# Mutating a minibinder against the enamine deaminase RidA

The target was the enamine deaminase RidA from unclassified Actinomycetota.

Target sequence: MTLIKTVLGPDTGRGLDLLAGGTEIDQPAYSDGVRLDLPGFTWIMLSGVVALDDDLKVVGAGDLRTQIRFILGTIRRQLEHQGGGIADICRVRVYVVGGLTPERFRIIHEERARVFDPQHYPASTLVEVTSLIKPELLIEIDADAVFPRRDSSNDIQPGG

Starting minibinder sequence: MILSKDERLARVRAAVEAELGGDGDVAVAPPVSADPRVPRRFFFFPSEGDEYAEVFVSAAGEVEIVRF

Predicted starting complex, target first:
């Protein structure tokens, strides 16, 4: 029985920028996610995603819908890069800043419904929190995905 | 030639102007790979309307737009 653990995320130094200098550690103590390859399936645990662009500037300030779209698109791409997809998400956790009103609840679920299969909605926790890593961030989402172990290039090669 | 992030962003701005009207915000997504040959991903969030787009730009500057 073999377990393979892979740390996800590019070595770009982007996480170090969030430390704001003045520390002896050379990066924040988290990764973009962890991939576990187990017998028969792969489990991907993604770190929470917020609406920060590549330069760590807030996307969609004051615009919950835009932030959700950015976040879900980022999660989708992270999973696709690993051979999975958003359809493989089995659990999300959603953290909202600034009040979980009926309108905000509707916006969150409208945007989730655009990307999730209604026959296979993920398990979900949705709570309000006081703040996220930067001002103007309204929402953070983490996701776990599970999919059958991707067949490697085991297809028979021509001539082989 | 591998286009830089800023060169790819310029291609995105031109493409969304031509195909989607250009009124909105472009966001540069964090990369999923440190390899500069991997296509870079961008978002386009129009100022109005119900639609948005993801835009992929290859290292050579080829643009693909996916609407949602």
């Amino acid at each position: 029985m073999t377990l393979i653990k892979t740390v996800l995320g590019p070595d770009t130094g982007r996480g170090l920028d969030l430390l704001a200098g003045g520390t002896e550690i050379d990066q924040p103590a988290y990764s973009d996610g962890v991939r576990l390859d187990l017998p028969g399936f792969t489990w991907i645990m993604l770190s929470g995603v917020v609406a920060l662009d590549d330069d760590l500037k807030v996307v969609g300030a004051g615009d919950l819908r835009t932030q959700i779209r950015f976040i879900l698109g980022t999660i989708r791409r992270q999973l696709e890069h690993q051979g999975g997809g958003i359809a493989d998400i089995c659990r999300v956790r959603v953290y909202v800043v600034g009040g979980l009103t009926p309108e905000r609840f509707r916006i969150i679920h409208e945007e989730r419904a655009r990307v999730f299969d209604p026959q296979h909605y993920p398990a979900s926790t949705l709570v309000e929190v006081t703040s996220l890593i930067k001002p103007e961030l309204l929402i953070e989402i983490d996701a776990d995905a599970v999919f059958p172990r991707r067949d490697s290039s085991n297809d028979i090669q021509p001539g082989g | 030639m591998i286009l830089s992030k800023d060169e790819r962003l310029a291609r995105v701005r031109a493409a969304v102007e031509a195909e989607l009207g250009g009124d909105g915000d472009v966001a540069v997504a964090p990369p999923v790979s440190a390899d500069p040959r991997v296509p870079r991903r961008f978002f386009f969030f129009p100022s109005e309307g119900d639609e948005y787009a993801e835009v992929f730009v290859s290292a050579a500057g080829e643009v693909e737009i996916v609407r949602f």

All structures and binding changes described here were predicted by computer, and none was measured experimentally.

## 1. V28T

The V28T mutation, in the binder's first strand, was predicted to be neutral. Val28 lay against target Asp54 and shared a backbone hydrogen bond with it. Threonine kept both contacts, as suits a similarly shaped residue at a position that bonds through its main chain.

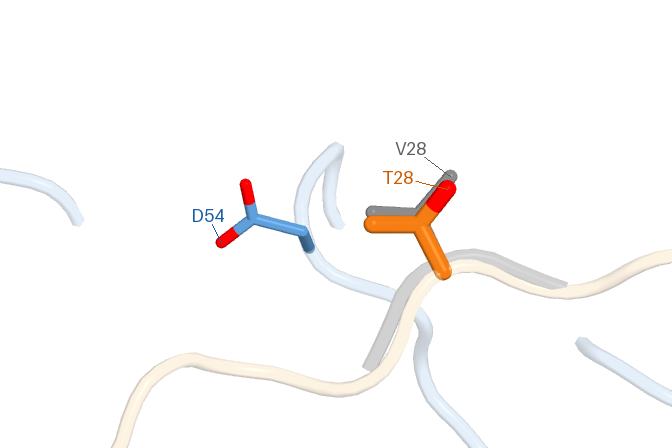
V28T beside target Asp54, with the old side chain gray, the new one orange and the target blue. Throughout, dashed lines are the polar contacts of just the one model drawn; the text goes by what most predictions agree on, which may be fewer bonds.

## 2. V28I+A29V+V32P

Computed binding fell sharply with V28I+A29V+V32P. Ile28 preserved the contacts with target Asp54, and Val29 only grazed the target. Loop residue Val32 had rested against target Arg77, Gln78 and His81, but proline reached only His81. Binder Glu54 also lost its salt bridge to target Arg76, among other losses. No single mutation could be blamed.

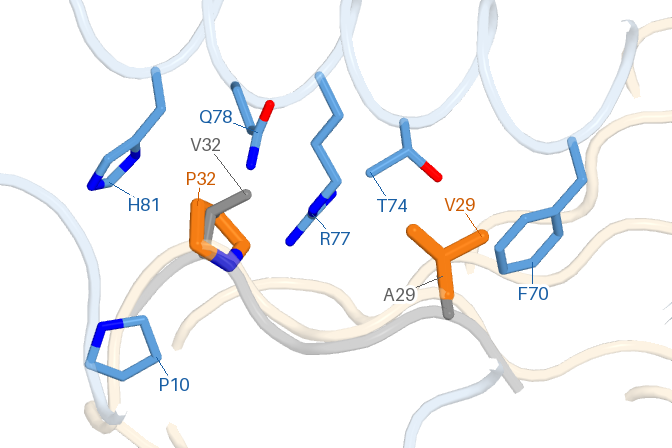
V32P and A29V with target Phe70, Thr74, Arg77, Gln78 and His81.

## 3. Y52I

The calculation disfavored Y52I, in the third strand. Isoleucine kept the tyrosine's contact with target Arg69 and added target Thr66. Some new contacts formed elsewhere, but binder Asp50 lost its backbone hydrogen bond to Arg69, and binder Ala27 and Phe43 lost some packing. The shorter, branched side chain may have seated the sheet less well.

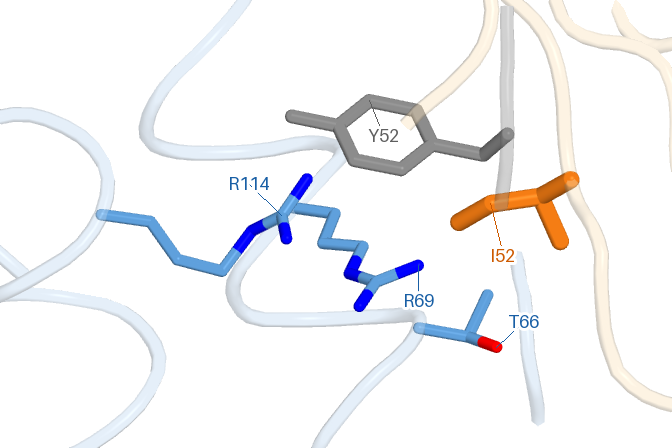
Y52I with target Thr66, Arg69 and Arg114.

## 4. S4D

Predicted binding was essentially unchanged by S4D. Neither serine nor aspartate made a lasting target contact from this loop near the binder's N-terminus, so the added charge probably had little to act on.

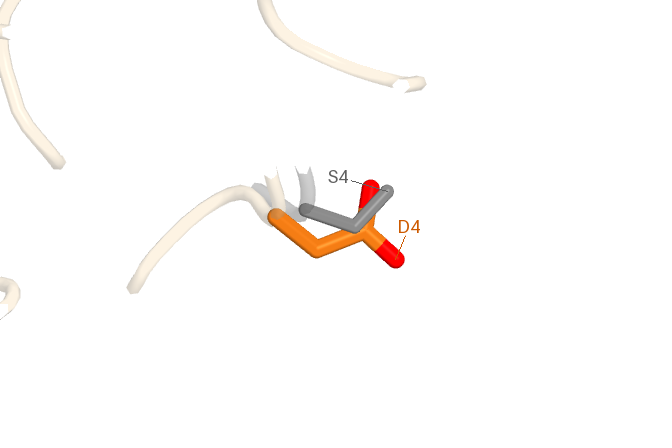
S4D, with no target residue near enough to be drawn.

## 5. F68D

The F68D variant was predicted to bind more weakly. At the end of the fourth strand, Phe68 had leaned on target Arg76 and made a backbone hydrogen bond to target Arg114. Aspartate traded both for a salt bridge with Arg114. Charged groups pay a price for shedding water, which may be why the new pair did not compensate.

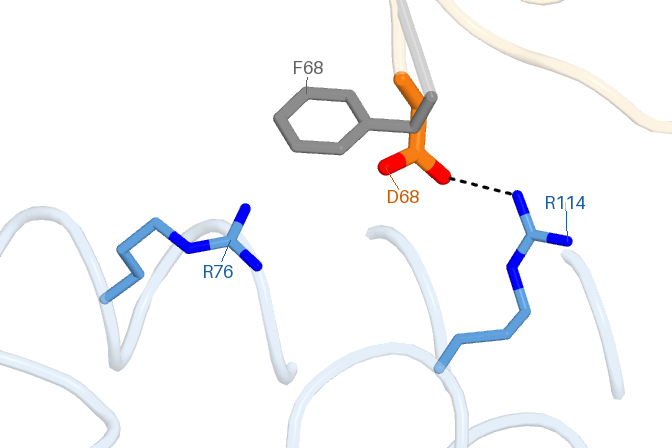
F68D with target Arg76 and Arg114.

## 6. E54A

E54A was predicted to be strongly deleterious. Binder Glu54, in the third strand, had formed a salt bridge with target Arg76. With alanine there, the binder could no longer be placed reliably on the target, suggesting that this charge pair was an important anchor.

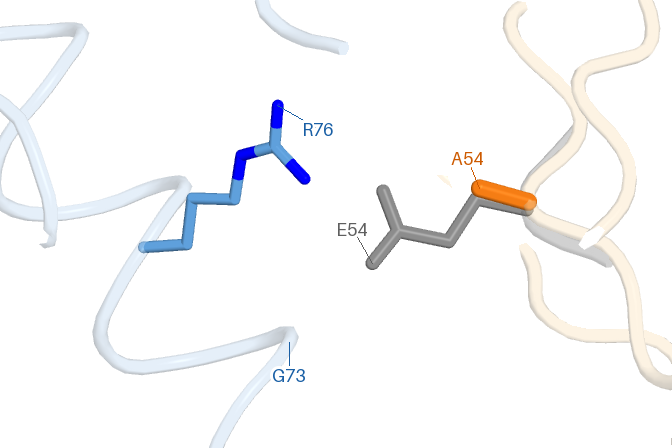
E54A with target Gly73 and Arg76.

## 7. A27L+V32I+E54L

With A27L+V32I+E54L, predicted binding was far weaker, and no dependable complex emerged. Leucine added bulk where binder Ala27 had fitted against target Val59 and Phe70, and isoleucine enlarged binder Val32. E54L removed the charge facing target Arg76, which, judging from E54A, might have been enough by itself.

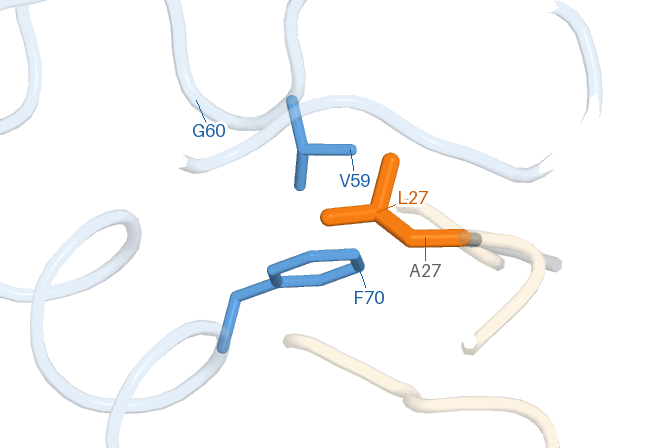
A27L, overlaid on the earlier design's pose, with target Val59, Gly60 and Phe70.

## 8. V28I

On its own, V28I left computed binding about level. Like valine and threonine, isoleucine touched target Asp54 and kept the backbone hydrogen bond. The decline in variant 2 therefore probably required A29V, V32P or both.

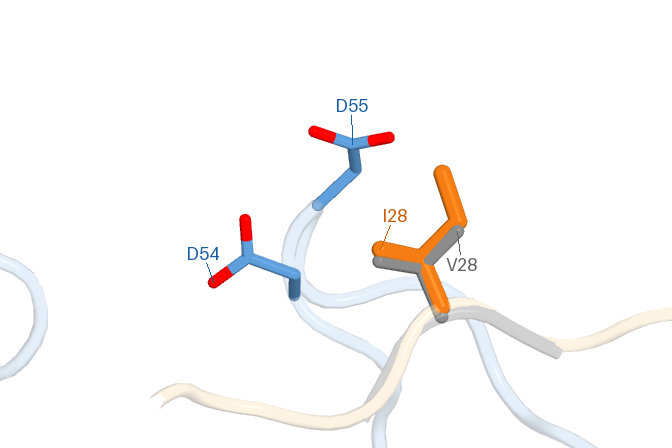
V28I with target Asp54 and Asp55.

## 9. P30V+F43V+D50Y

P30V+F43V+D50Y was heavily disfavored by the calculation, and the binder's position became uncertain. Previously, Pro30 had nestled against target Arg14, Asp53 and Phe70, Phe43 had covered target Phe70 and Gly73, and Asp50 had paired with target Arg69. A rigid loop residue, an aromatic ring and a charge disappeared together, so their effects could not be separated.

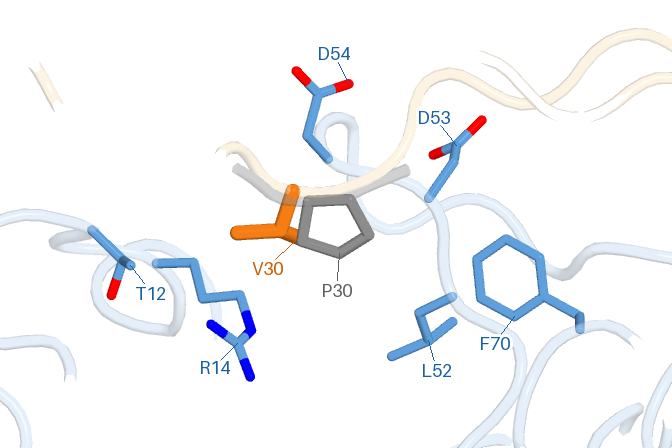
P30V with target Arg14, Leu52, Asp53, Asp54 and Phe70.

## 10. P31S+V32K+F45P

Computed binding went down steeply for P31S+V32K+F45P, leaving no trustworthy binding mode. Pro31 had only brushed the target. Lysine brought positive charge to a position beside target Arg77, while proline removed the Phe45 ring from target Val59, Thr66 and Phe70. Lacking a backbone NH, proline might also have disrupted the second strand, though none of these causes was isolated.

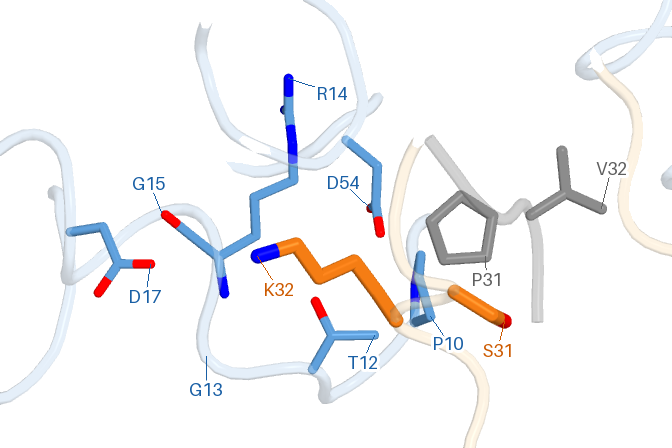
V32K and P31S, overlaid on the earlier design's pose, with target Pro10, Thr12, Arg14 and Asp54.

## 11. P30E+V32H+F43V

The P30E+V32H+F43V variant was predicted to bind much more weakly, and its placement was unreliable. Glutamate introduced an acid near target Asp53, and histidine changed the shape facing target Arg77, Gln78 and His81. F43V recurred from variant 9, making the loss of its ring from target Phe70 a plausible but unproven cause.

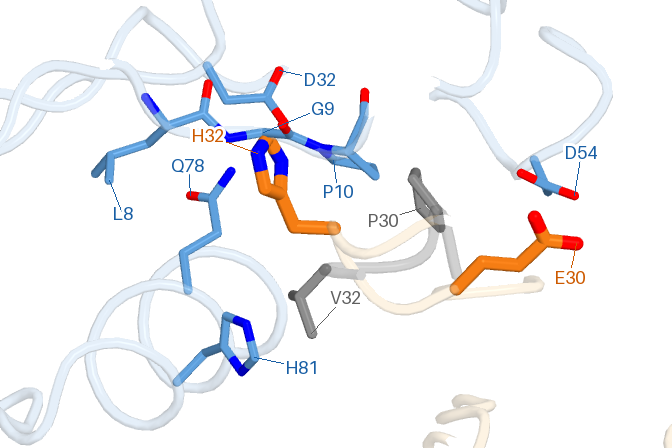
P30E and V32H, overlaid on the earlier design's pose, with target Pro10, Asp32, Asp54, Gln78 and His81.

## 12. V12A+V26I+V28T

The V12A+V26I+V28T variant was predicted to bind more tightly and replaced the starting sequence as the best design so far. The contacts did not explain why. Binder positions 12, in the first helix, and 26, in the first strand, had no persistent target contact before or after, and Thr28 met target Asp54 just as valine had. Since V28T alone was neutral, the gain probably involved V12A or V26I, perhaps through the binder's internal packing.

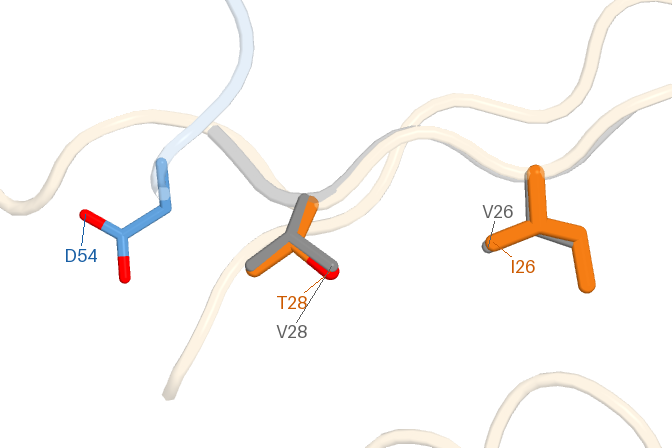
V28T and V26I with target Asp54.

## 13. F45Y

Added to that design, F45Y was predicted to be beneficial and was carried forward. Tyrosine stayed against target Val59 and Thr66 but left target Phe70. Binder Ala29 took over from Ala27 against Phe70, while binder Arg41 replaced Phe43 against target Gly73 and gained a hydrogen bond to target Thr74. Tyrosine itself showed no hydrogen bond to the target, so the benefit may have come from this resettling of the interface.

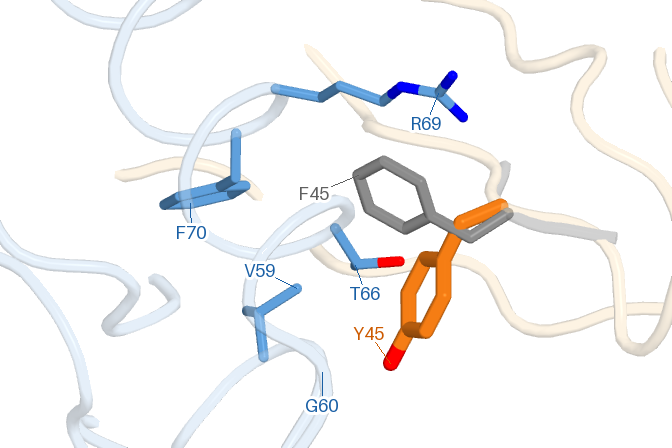
F45Y with target Val59, Gly60, Thr66, Arg69 and Phe70.

## 14. P30K+V32P+Y45V

Relative to the best design so far, P30K+V32P+Y45V was predicted to be neutral, and it was not kept. Lys30 stayed against target Arg14 and formed a salt bridge with target Asp32. Pro32 lost target Gln78, and the smaller Val45 lost target Val59. The salt bridge and new hydrogen bonds from binder Arg41 and Tyr52 may have offset the reduced packing. V32P had also appeared in the strongly disfavored variant 2, a reminder that one mutation can belong to combinations with very different outcomes.

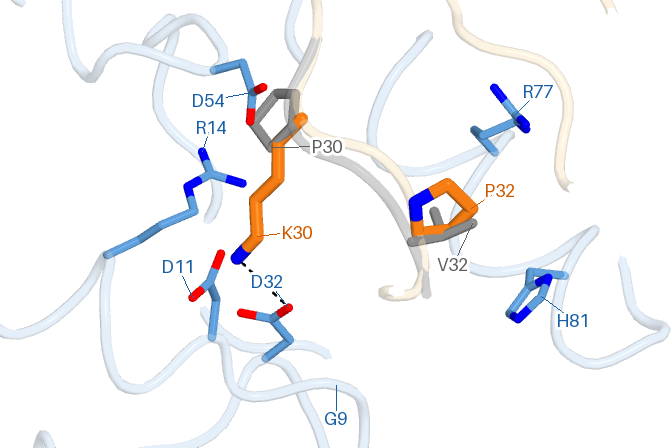
P30K and V32P with target Arg14, Asp32, Arg77 and His81.

## 15. A34T

A34T made no appreciable difference to computed binding and was left out. Alanine and threonine both touched target Pro10 from this binder loop, and the larger side chain found no additional partner.

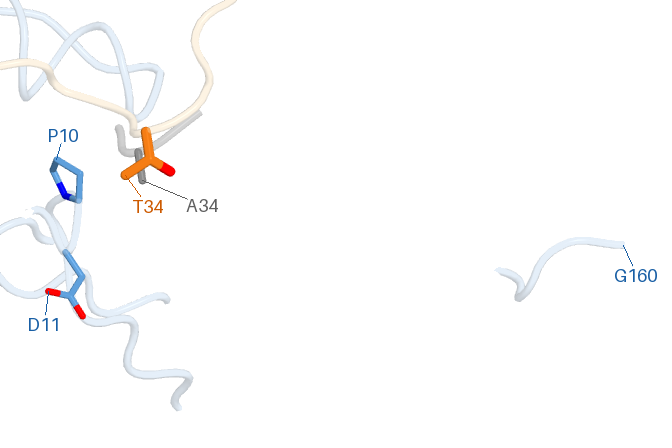
A34T with target Pro10, Asp11 and Gly160.

## 16. A27I+P39I+R40L

Predicted binding was much weaker after A27I+P39I+R40L, with no convincing arrangement of the complex. Leucine could not reproduce the salt bridge from binder Arg40 to target Asp54. Ile27 may have crowded target Val59, and replacing Pro39 may have disturbed its backbone hydrogen bond to target Arg77. Their individual shares remained unknown.

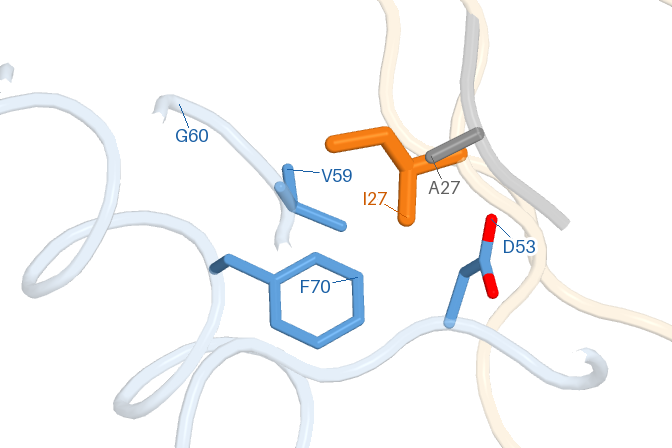
A27I, overlaid on the earlier design's pose, with target Asp53, Val59, Gly60 and Phe70.

## The resulting design

The best design overall was variant 13, carrying V12A+V26I+V28T+F45Y. Its predicted binding was far stronger than that of the starting design, and its interface was modelled with confidence.

Final sequence: MILSKDERLARARAAVEAELGGDGDIATAPPVSADPRVPRRFFFYPSEGDEYAEVFVSAAGEVEIVRF

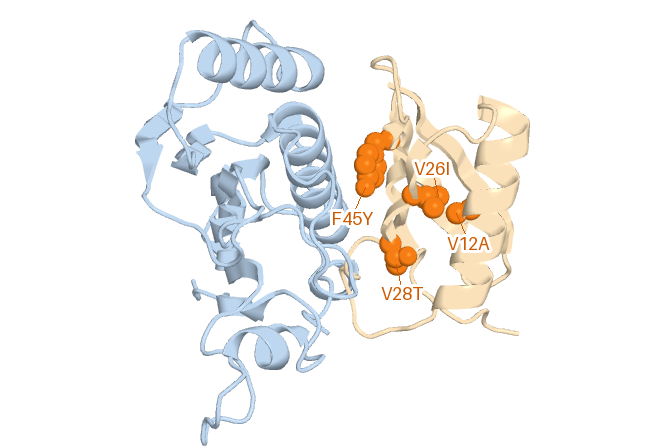
The final complex, with the target pale blue, the binder pale orange and the mutated side chains as orange spheres.

## What this target wants from a binder

The predictions favored aromatic side chains over the target patch formed by Val59, Thr66, Arg69 and Phe70. The binder supplied Phe43, Tyr45 and Tyr52, with tyrosine preferred to phenylalanine at 45 and to isoleucine at 52. Around this patch, the clearest need was an acid at binder position 54 facing target Arg76. The favored design also kept Lys5 and Arg40 paired with target Asp54, and Arg41 bonded to target Thr74, although none was tested alone.

Binder position 28 bonded to target Asp54 through its backbone and accepted valine, threonine or isoleucine. Positions 4 and 34 tolerated the mutations tried, and the gain that came with Ala12 and Ile26 suggested that residues outside the interface deserve attention too.

The predictions argued against removing the charge of binder Glu54 or exchanging binder Phe68 for aspartate. Within the binder, they also cautioned against enlarging Ala27, shrinking Phe43, neutralizing Arg40 or placing proline at 45, though that evidence came only from combined mutations.